# Shaping a nanobody against a SecDF P1 head subdomain protein

A phenylalanine sits in a helical stretch of our target, a SecDF P1 head subdomain domain-containing protein from an Actinomycetes bacterium. The site around it combines strands rich in leucine and isoleucine, proline-bearing loops and several acidic side chains. The binder is a 119-residue nanobody.

Target sequence: MKPTLRNSLSGTLLALSLASCGFGDVAQSSSEDVIEFRQVLSVATAQTTIEAFGQEFKDIDCRNPPTDFEPPIDLIGCSRDENEIYLLGVSELDGNAIDRTKPSTDATAGRQWFVEIDFDDFGTKKFAEFTARVTSLPTPMNQIAITSGNLVITAPSINEAITGGSAQITGNFTLQEASDLSRAIKDRSAIPAFLRWRE

Starting nanobody: QVQLQESGGGLVQSGGSLRLSCAASRNSSRLFLMGWYRQAPGNQRELVASIDIGGITAYVDSVKGRFTISRDIAENTVYLQMNSLNPEDTAVYYCKGYSVRGFILNSYWGKGTQVTVSS

In silico complex, binder last:
Amino acid sequence: MKPTLRNSLSGTLLALSLASCGFGDVAQSSSEDVIEFRQVLSVATAQTTIEAFGQEFKDIDCRNPPTDFEPPIDLIGCSRDENEIYLLGVSELDGNAIDRTKPSTDATAGRQWFVEIDFDDFGTKKFAEFTARVTSLPTPMNQIAITSGNLVITAPSINEAITGGSAQITGNFTLQEASDLSRAIKDRSAIPAFLRWRE
Amino acid sequence: QVQLQESGGGLVQSGGSLRLSCAASRNSSRLFLMGWYRQAPGNQRELVASIDIGGITAYVDSVKGRFTISRDIAENTVYLQMNSLNPEDTAVYYCKGYSVRGFILNSYWGKGTQVTVSS
């Protein structure tokens, strides 16, 4: 049986904020509803995480990320299939800088749908600067992760500065999945369930 | 709490060398990804070089071949050997380190050390 109050967290528990202060509560809710663009600092497979990063990483559980921390600047992220663990830099650009989104496909390559995004003028400048800075770095520091909280949706390598203000979010989506993700990004709302870890 | 202490900055002639050091407090959490950043007046702080716990290094193109990052894991210390310095290297150099707690990367900055390269 589902309690009727679990969805009353809009804007946070009332007391909040007054109390805890609600700072963390508000920030947590907002950051999960907006995708973010973060430089990859390092990456390892789940099988090699201890060898690559050390014993401190032995207990990472991608299915149970913490939900009640102060907004961190840098994060550990996990790919959707849990096969990669990412060390991520600060959010340098987020979905508030996105002007338009739409689902799109390469019809000649079958039915792989992706989401096209177009940044506003501020986002275009910031993304150009960001891509110009990271493209000259060695792998994996030349990758930019697109994230929702600790979830890494995709983390493409950047081969040249991107000055045109457009990017693609790939992931073998169906039309419906790409449409749902595009709408969530446009509306600054929670990402669709098909991207979230179940449970 | 981790505290980072830089040393080794100063004034040097163009073409000269400096070696920067950054030590973490002795009982701090192990730092697994450490690096040097620099900030010239009016600019944003930018990465210069990094090194992870396995010894993998990364450098920005402008310092490649001139700067070498290294670390002493046992002493929680990172070094930056800076050779063939030119006036464009003038900046405050900051040490940054990372530790992990759950899913959170905690980062720590040093206070910075001034490097000034005269022509």

Every structure and outcome here is computed, and none has been checked by experiment. Mutations always refer to the binder, numbered sequentially rather than by an antibody scheme. Each trial starts from the best design so far and is compared with it.

## Trial 1: Leu105Ile

Leu105, in the binder's CDR3 loop, rests against target Asp74, Leu75, Ile76 and Leu87. The predicted effect of Leu105Ile on binding is a reduction, so leucine stays. The variant has no reliable pose from which to read contacts. Isoleucine branches closer to the backbone, which may suit this mostly hydrophobic patch less well.

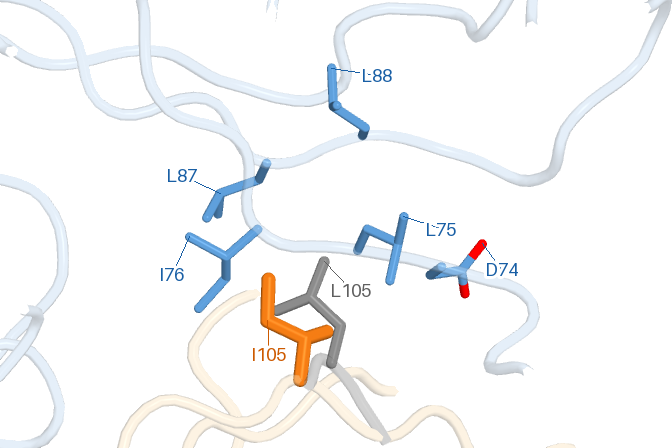
Leu105Ile overlaid on the earlier pose near target Asp74, Leu75, Ile76 and Leu87, with the old side chain gray, the new one orange and target residues blue. Dashes in these pictures mark polar contacts in a single prediction; the description keeps to bonds found in a majority of the models.

## Trial 2: Phe103Trp

Phe103 in CDR3 contacts target Ile60, Asp61, Cys62, Pro65, Pro66, Ile76, Cys78 and Asn150, and makes a backbone hydrogen bond with Ile76. Against the target, Phe103Trp makes for a better predicted binder and is carried forward. Tryptophan keeps the packing except at Asn150, though the hydrogen bond disappears. Its broader ring probably covers this largely nonpolar pocket more fully.

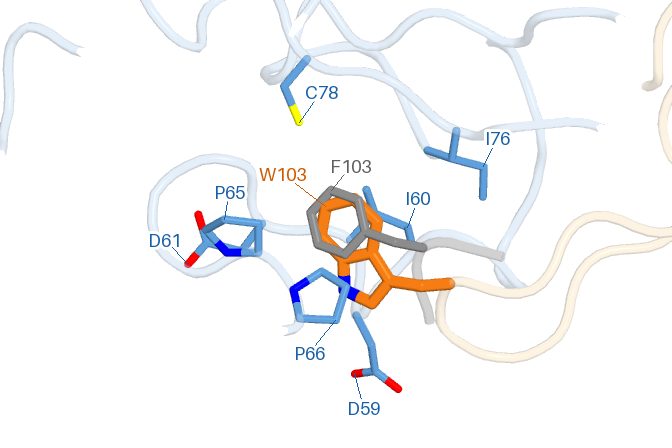
Phe103Trp among target Ile60, Asp61, Pro65, Pro66, Ile76 and Cys78.

## Trial 3: Gly102Ile

Gly102 in CDR3 only grazes target Ile60 and Ile76. The computed call for Gly102Ile is that binding is sharply down, and glycine stays. No dependable pose emerges. The loop may need glycine's backbone freedom, or lack room for a side chain beside the binder's Trp103.

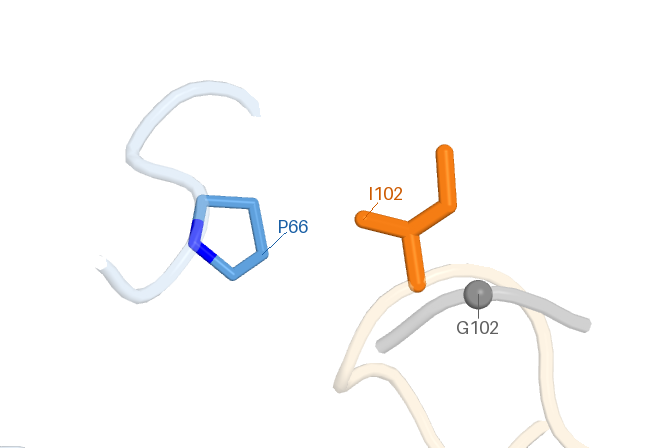
Gly102Ile with target Pro66.

## Trial 4: Tyr98Glu

Tyr98 in CDR3 lies against target Leu41. Under Tyr98Glu, interaction with the target is predicted to be disfavored, so tyrosine is kept. The glutamate gives up that packing and sits close to target Asp74. Lost hydrophobic contact and repulsion between negative charges probably both contribute.

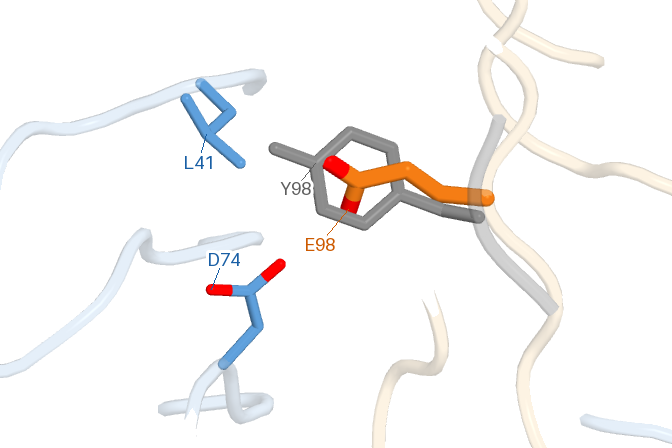
Tyr98Glu with target Leu41 and Asp74.

## Trial 5: Arg30Tyr

Arg30 in CDR1 forms a salt bridge with target Glu56 in the starting model, but only brushes it in this one. After Arg30Tyr, the binder is expected to show about the same affinity, and arginine stays. Tyrosine also just brushes Glu56. A salt bridge that comes and goes between models may contribute little.

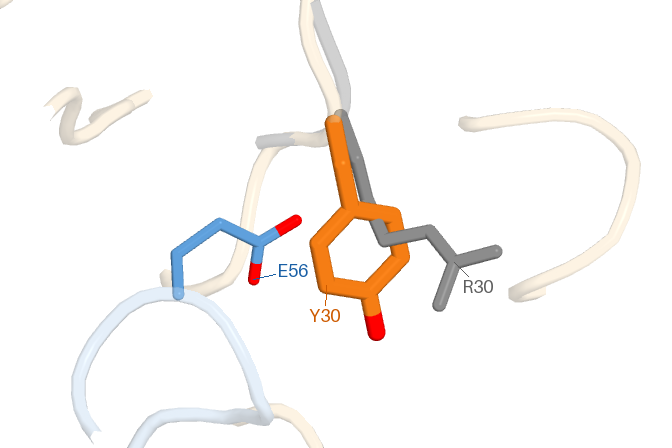
Arg30Tyr with target Glu56.

## Trial 6: Ala58Gly

Ala58 in CDR2 sits against Pro138 in a target loop. The binder bearing Ala58Gly is predicted to stick better, and becomes the best design so far. Glycine makes only slight contact with Pro138, so the contacts do not explain the gain. Removing the methyl group might let neighboring residues settle more comfortably.

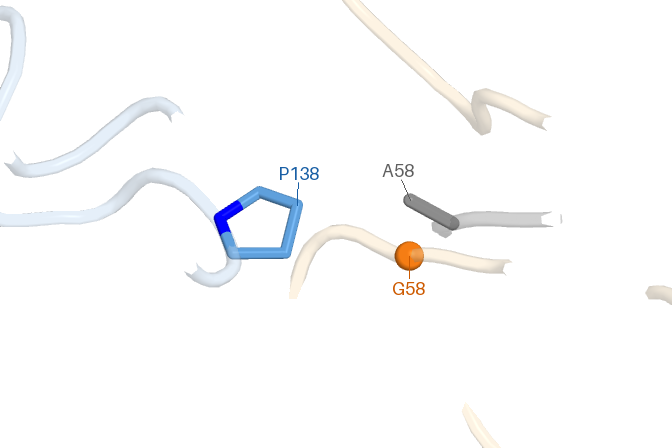
Ala58Gly with target Pro138.

## Trial 7: Phe32Tyr + Asp52Trp + Gly58Ser

Phe32 in CDR1 packs against target Phe53 and Phe57. In CDR2, Asp52 grazes target Ser42 and Gly58 grazes target Pro138. The predicted effect of the combination is a large reduction in binding, and it is discarded.

The pose shifts. Tyr32 meets target Gly54 and Glu56, hydrogen bonding to the latter, Trp52 contacts target Ser42, Phe53 and Leu87, and Ser58 skims the Pro138 loop. Binder Lys96 gains a salt bridge with target Asp74, but binder Leu33 loses target Leu41, and framework Leu47 loses target Leu137 and Pro138. The new contacts apparently fail to repay the lost packing, though this trial cannot single out one mutation.

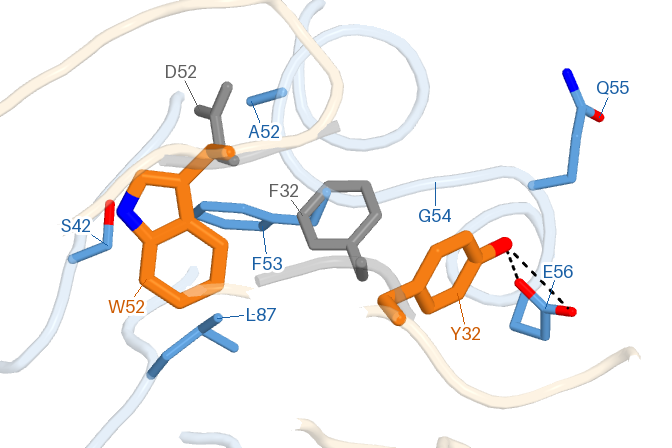
Phe32Tyr and Asp52Trp near target Ser42, Phe53, Glu56 and Leu87, with the old binder overlaid on the new pose.

## Trial 8: Ile104Val

Ile104 in CDR3 touches target Phe69 in the starting model but now has no consistent partner. Ile104Val makes for an essentially unchanged predicted binder and is not adopted. Valine finds no lasting contact either, which probably explains why the trimming matters so little.

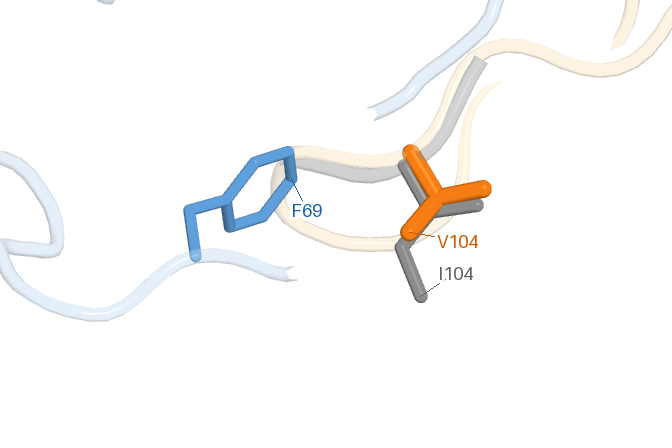
Ile104Val with target Phe69.

## Trial 9: Asp52His

The binder's Asp52 makes only glancing contact with target Ser42. For Asp52His, the computed call is that binding is down, so aspartate stays. Histidine hydrogen bonds to target Ser42 and packs against it and Phe53. However, binder Leu33 loses target Leu41, and binder Val100 loses target Ile76. The Leu33 contact also vanished in the variant containing Trp52, suggesting that a ring here disturbs packing elsewhere.

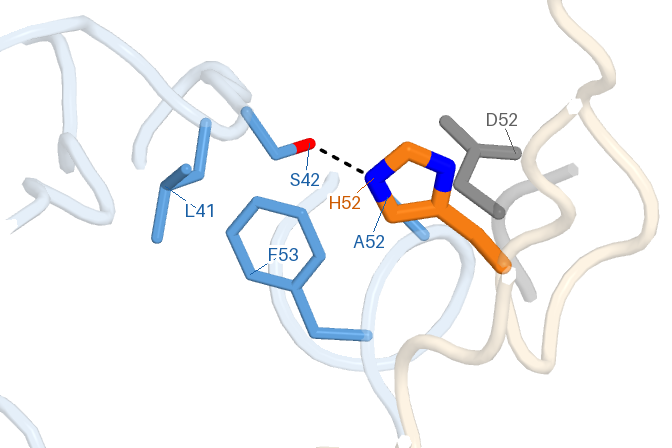
Asp52His with target Leu41, Ser42, Ala52 and Phe53.

## Trial 10: Ile53Leu

The binder's Ile53, in CDR2, leans on the target's helical Phe53. Under Ile53Leu, the modelled interaction is disfavored, and isoleucine stays. Leucine touches the same ring, so contacts alone do not account for the loss. Isoleucine's shape may simply fit more closely.

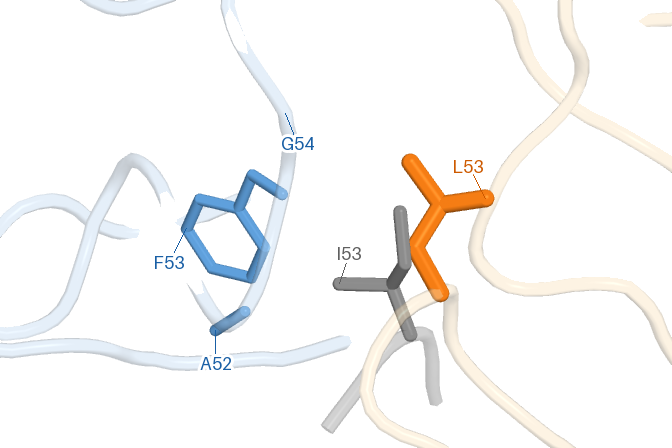
Ile53Leu with target Ala52, Phe53 and Gly54.

## Trial 11: Ser50Arg + Asp52Glu + Leu105Asn

In CDR2, Ser50 contacts target Met141 and Asp52 grazes target Ser42, while Leu105 covers the target's Leu75, Ile76 and Leu87 patch beside Asp74. After these mutations, the binder is expected to show a large loss in affinity, and none is kept. The model offers no trustworthy pose. A bulky charge beside methionine and a polar amide on a hydrophobic patch are both plausible costs, but the mutations cannot be separated.

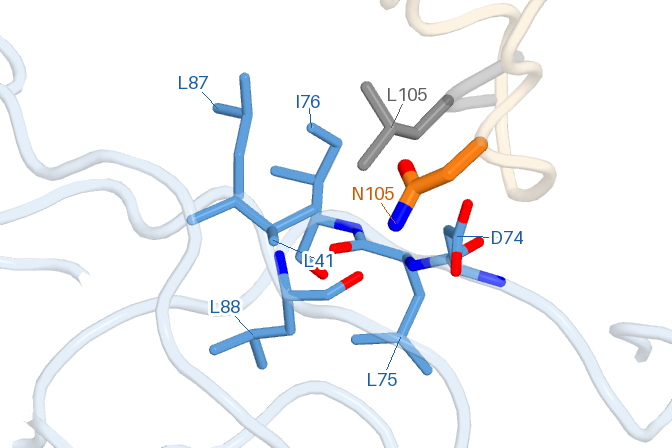
Leu105Asn overlaid on the earlier pose near target Asp74, Leu75, Ile76 and Leu87.

## Trial 12: Ile53Thr

Binder Ile53 again starts against target Phe53. The binder bearing Ile53Thr is predicted to stick less well, so isoleucine remains. Threonine trades that packing for a hydrogen bond to the backbone of target Ala52, and binder Trp103 loses a contact with target Asn150 present in the parent model. Since leucine also falls short, this position seems to need both isoleucine's shape and its hydrophobicity.

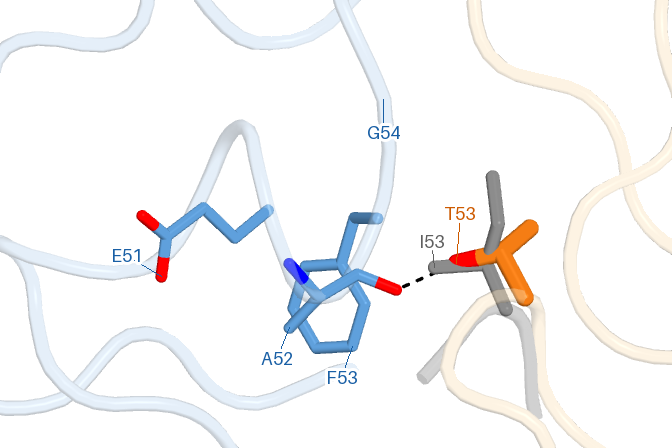
Ile53Thr with target Glu51, Ala52, Phe53 and Gly54.

## Trial 13: Arg30Gln + Tyr59Lys + Leu105Ile

Here Arg30 makes a salt bridge with target Glu56 and a hydrogen bond to the backbone of target Phe53. Tyr59 in CDR2 grazes target Pro138, and Leu105 occupies its usual patch. The predicted effect of the combination is a reduction in binding, and it is dropped.

Gln30 has no stable contact, Lys59 still grazes Pro138, and Ile105 keeps leucine's partners. Losing the arginine's bonds may matter, but tyrosine was tolerated there, and Leu105Ile alone was unfavorable in an earlier background. The cause remains uncertain.

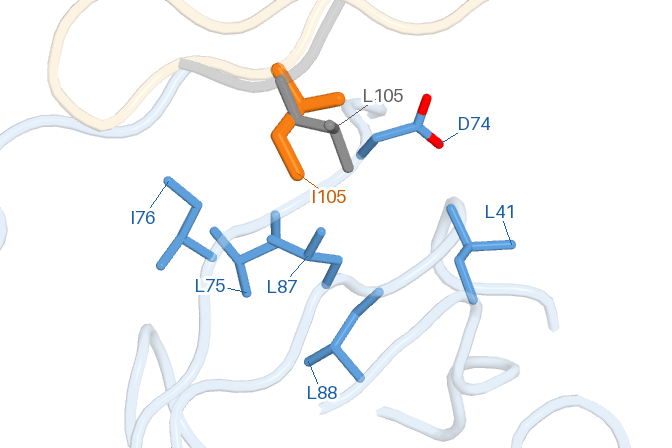
Leu105Ile with target Leu41, Asp74, Leu75, Ile76 and Leu87.

## Trial 14: Trp103Gly

Trp103 occupies the target pocket that includes Ile60, Pro65, Pro66, Ile76 and Cys78. Against the target, Trp103Gly makes for a far worse predicted binder, so tryptophan stays. Glycine holds no lasting contact and the pose moves, with binder Val100 losing target Phe57 and binder Leu105 losing target Leu75. The large ring appears to anchor the whole loop.

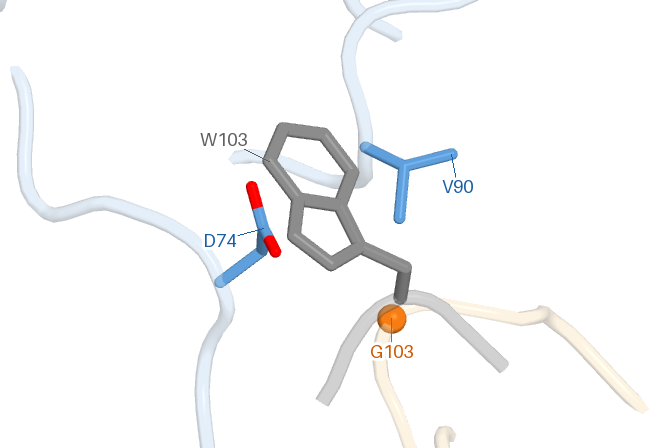
Trp103Gly with target Asp74 and Val90, the old binder overlaid on the new pose.

## Trial 15: Arg101Lys

Arg101 in CDR3 has no consistent target partner. The computed call for Arg101Lys is that binding is flat, and arginine is retained. Lysine is equally unengaged, although binder Arg30 picks up contact with target Phe53. Keeping the charge at a position without partners probably changes little.

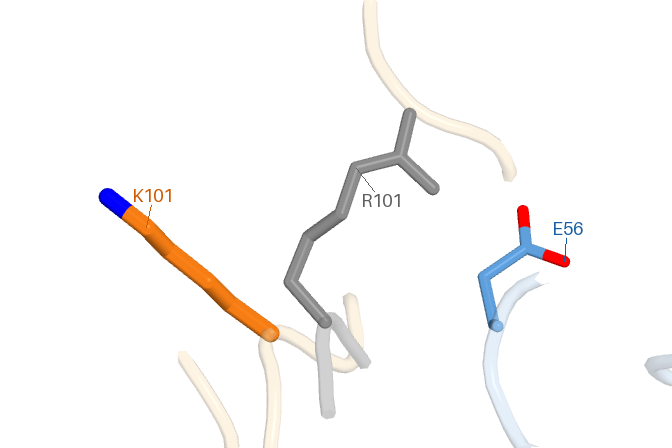
Arg101Lys with target Glu56.

## Trial 16: Phe32Tyr

Phe32 rests against target Phe53 and Phe57. Under Phe32Tyr alone, the predicted interaction is about unaffected, and phenylalanine stays. Tyrosine keeps Phe57 while losing Phe53. This tolerance suggests that the large loss in trial 7 involved the accompanying mutations.

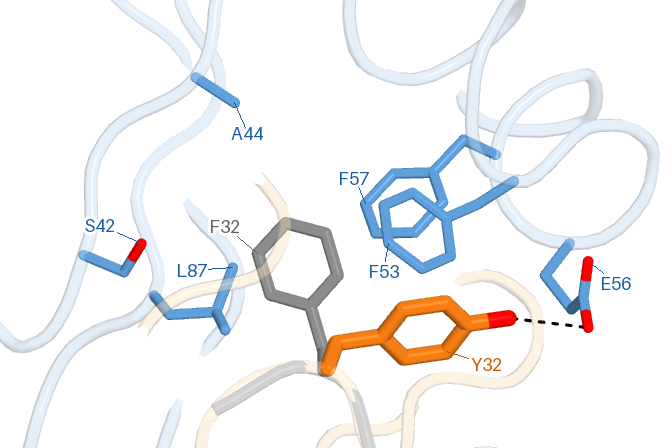
Phe32Tyr with target Phe53, Glu56, Phe57 and Leu87.

## Trial 17: Gly54Val

The binder's Gly54, in CDR2, just reaches target Phe53. After Gly54Val, the expected affinity is roughly level with the best design so far, which stands. Valine makes no persistent contact, so its added hydrophobic surface apparently goes unused.

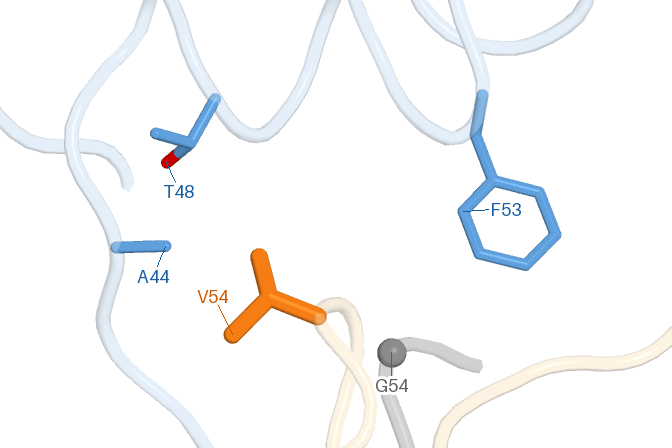
Gly54Val with target Ala44, Thr48 and Phe53.

## Trial 18: Phe32Ile + Val100Met + Ile104Val

Phe32 contacts target Phe53 and Phe57, Val100 in CDR3 contacts target Glu56, Phe57 and Ile76, and Ile104 has no regular partner. The binder bearing these mutations is predicted to stick better, and all are carried forward.

Ile32 adds target Glu56 and Leu87 to its partners, Met100 extends to target Ile60, and Val104 grazes target Ile76. Binder Ile53 gains target Leu87, while Arg30 packs against target Phe53 and hydrogen bonds to the target's Ala52 backbone. Aliphatic side chains may nest better around the target's rings. Ile104Val was neutral alone, which points toward the other mutations, but neither is isolated.

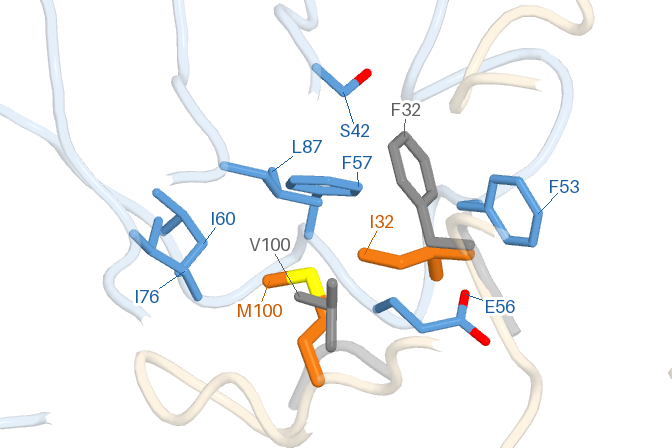
Val100Met and Phe32Ile with target Phe53, Glu56, Phe57, Ile60, Ile76 and Leu87.

## The resulting design

The overall best carries Phe32Ile + Ala58Gly + Val100Met + Phe103Trp + Ile104Val. Its interface is modelled with confidence, and its predicted binding is far better than the starting nanobody's.

Final sequence: QVQLQESGGGLVQSGGSLRLSCAASRNSSRLILMGWYRQAPGNQRELVASIDIGGITGYVDSVKGRFTISRDIAENTVYLQMNSLNPEDTAVYYCKGYSMRGWVLNSYWGKGTQVTVSS

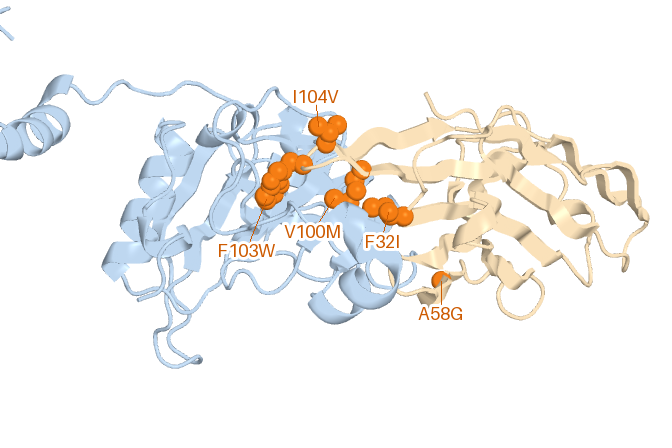
The whole final complex, with the target pale blue, the binder pale orange and side chains that differ from the start as orange spheres.

## What this target wants

The predictions favor a mainly hydrophobic, closely fitted interface. Binder position 103 needs a large aromatic, with tryptophan the best tried, for the target pocket around Ile60, Pro65, Pro66, Ile76 and Cys78. Beside it, glycine is preferred at 102. Leucine at 105 suits target Ile76 and Leu87, and tyrosine at 98 suits target Leu41.

Around target Phe53 and Phe57, the models favor isoleucine at binder position 53 and, as a tested combination, Ile32 and Met100 with Val104. Binder Leu33 supports the interface at target Leu41. Framework Leu47 meets target Leu137, Pro138 and Met141, near where glycine is favored at binder position 58. Positions 30, 54, 101 and 104 tolerate the single substitutions tried.

The predictions argue against a negative charge at binder position 98, near target Asp74, against rings at 52, and against new hydrogen bonds that come at the expense of hydrophobic packing.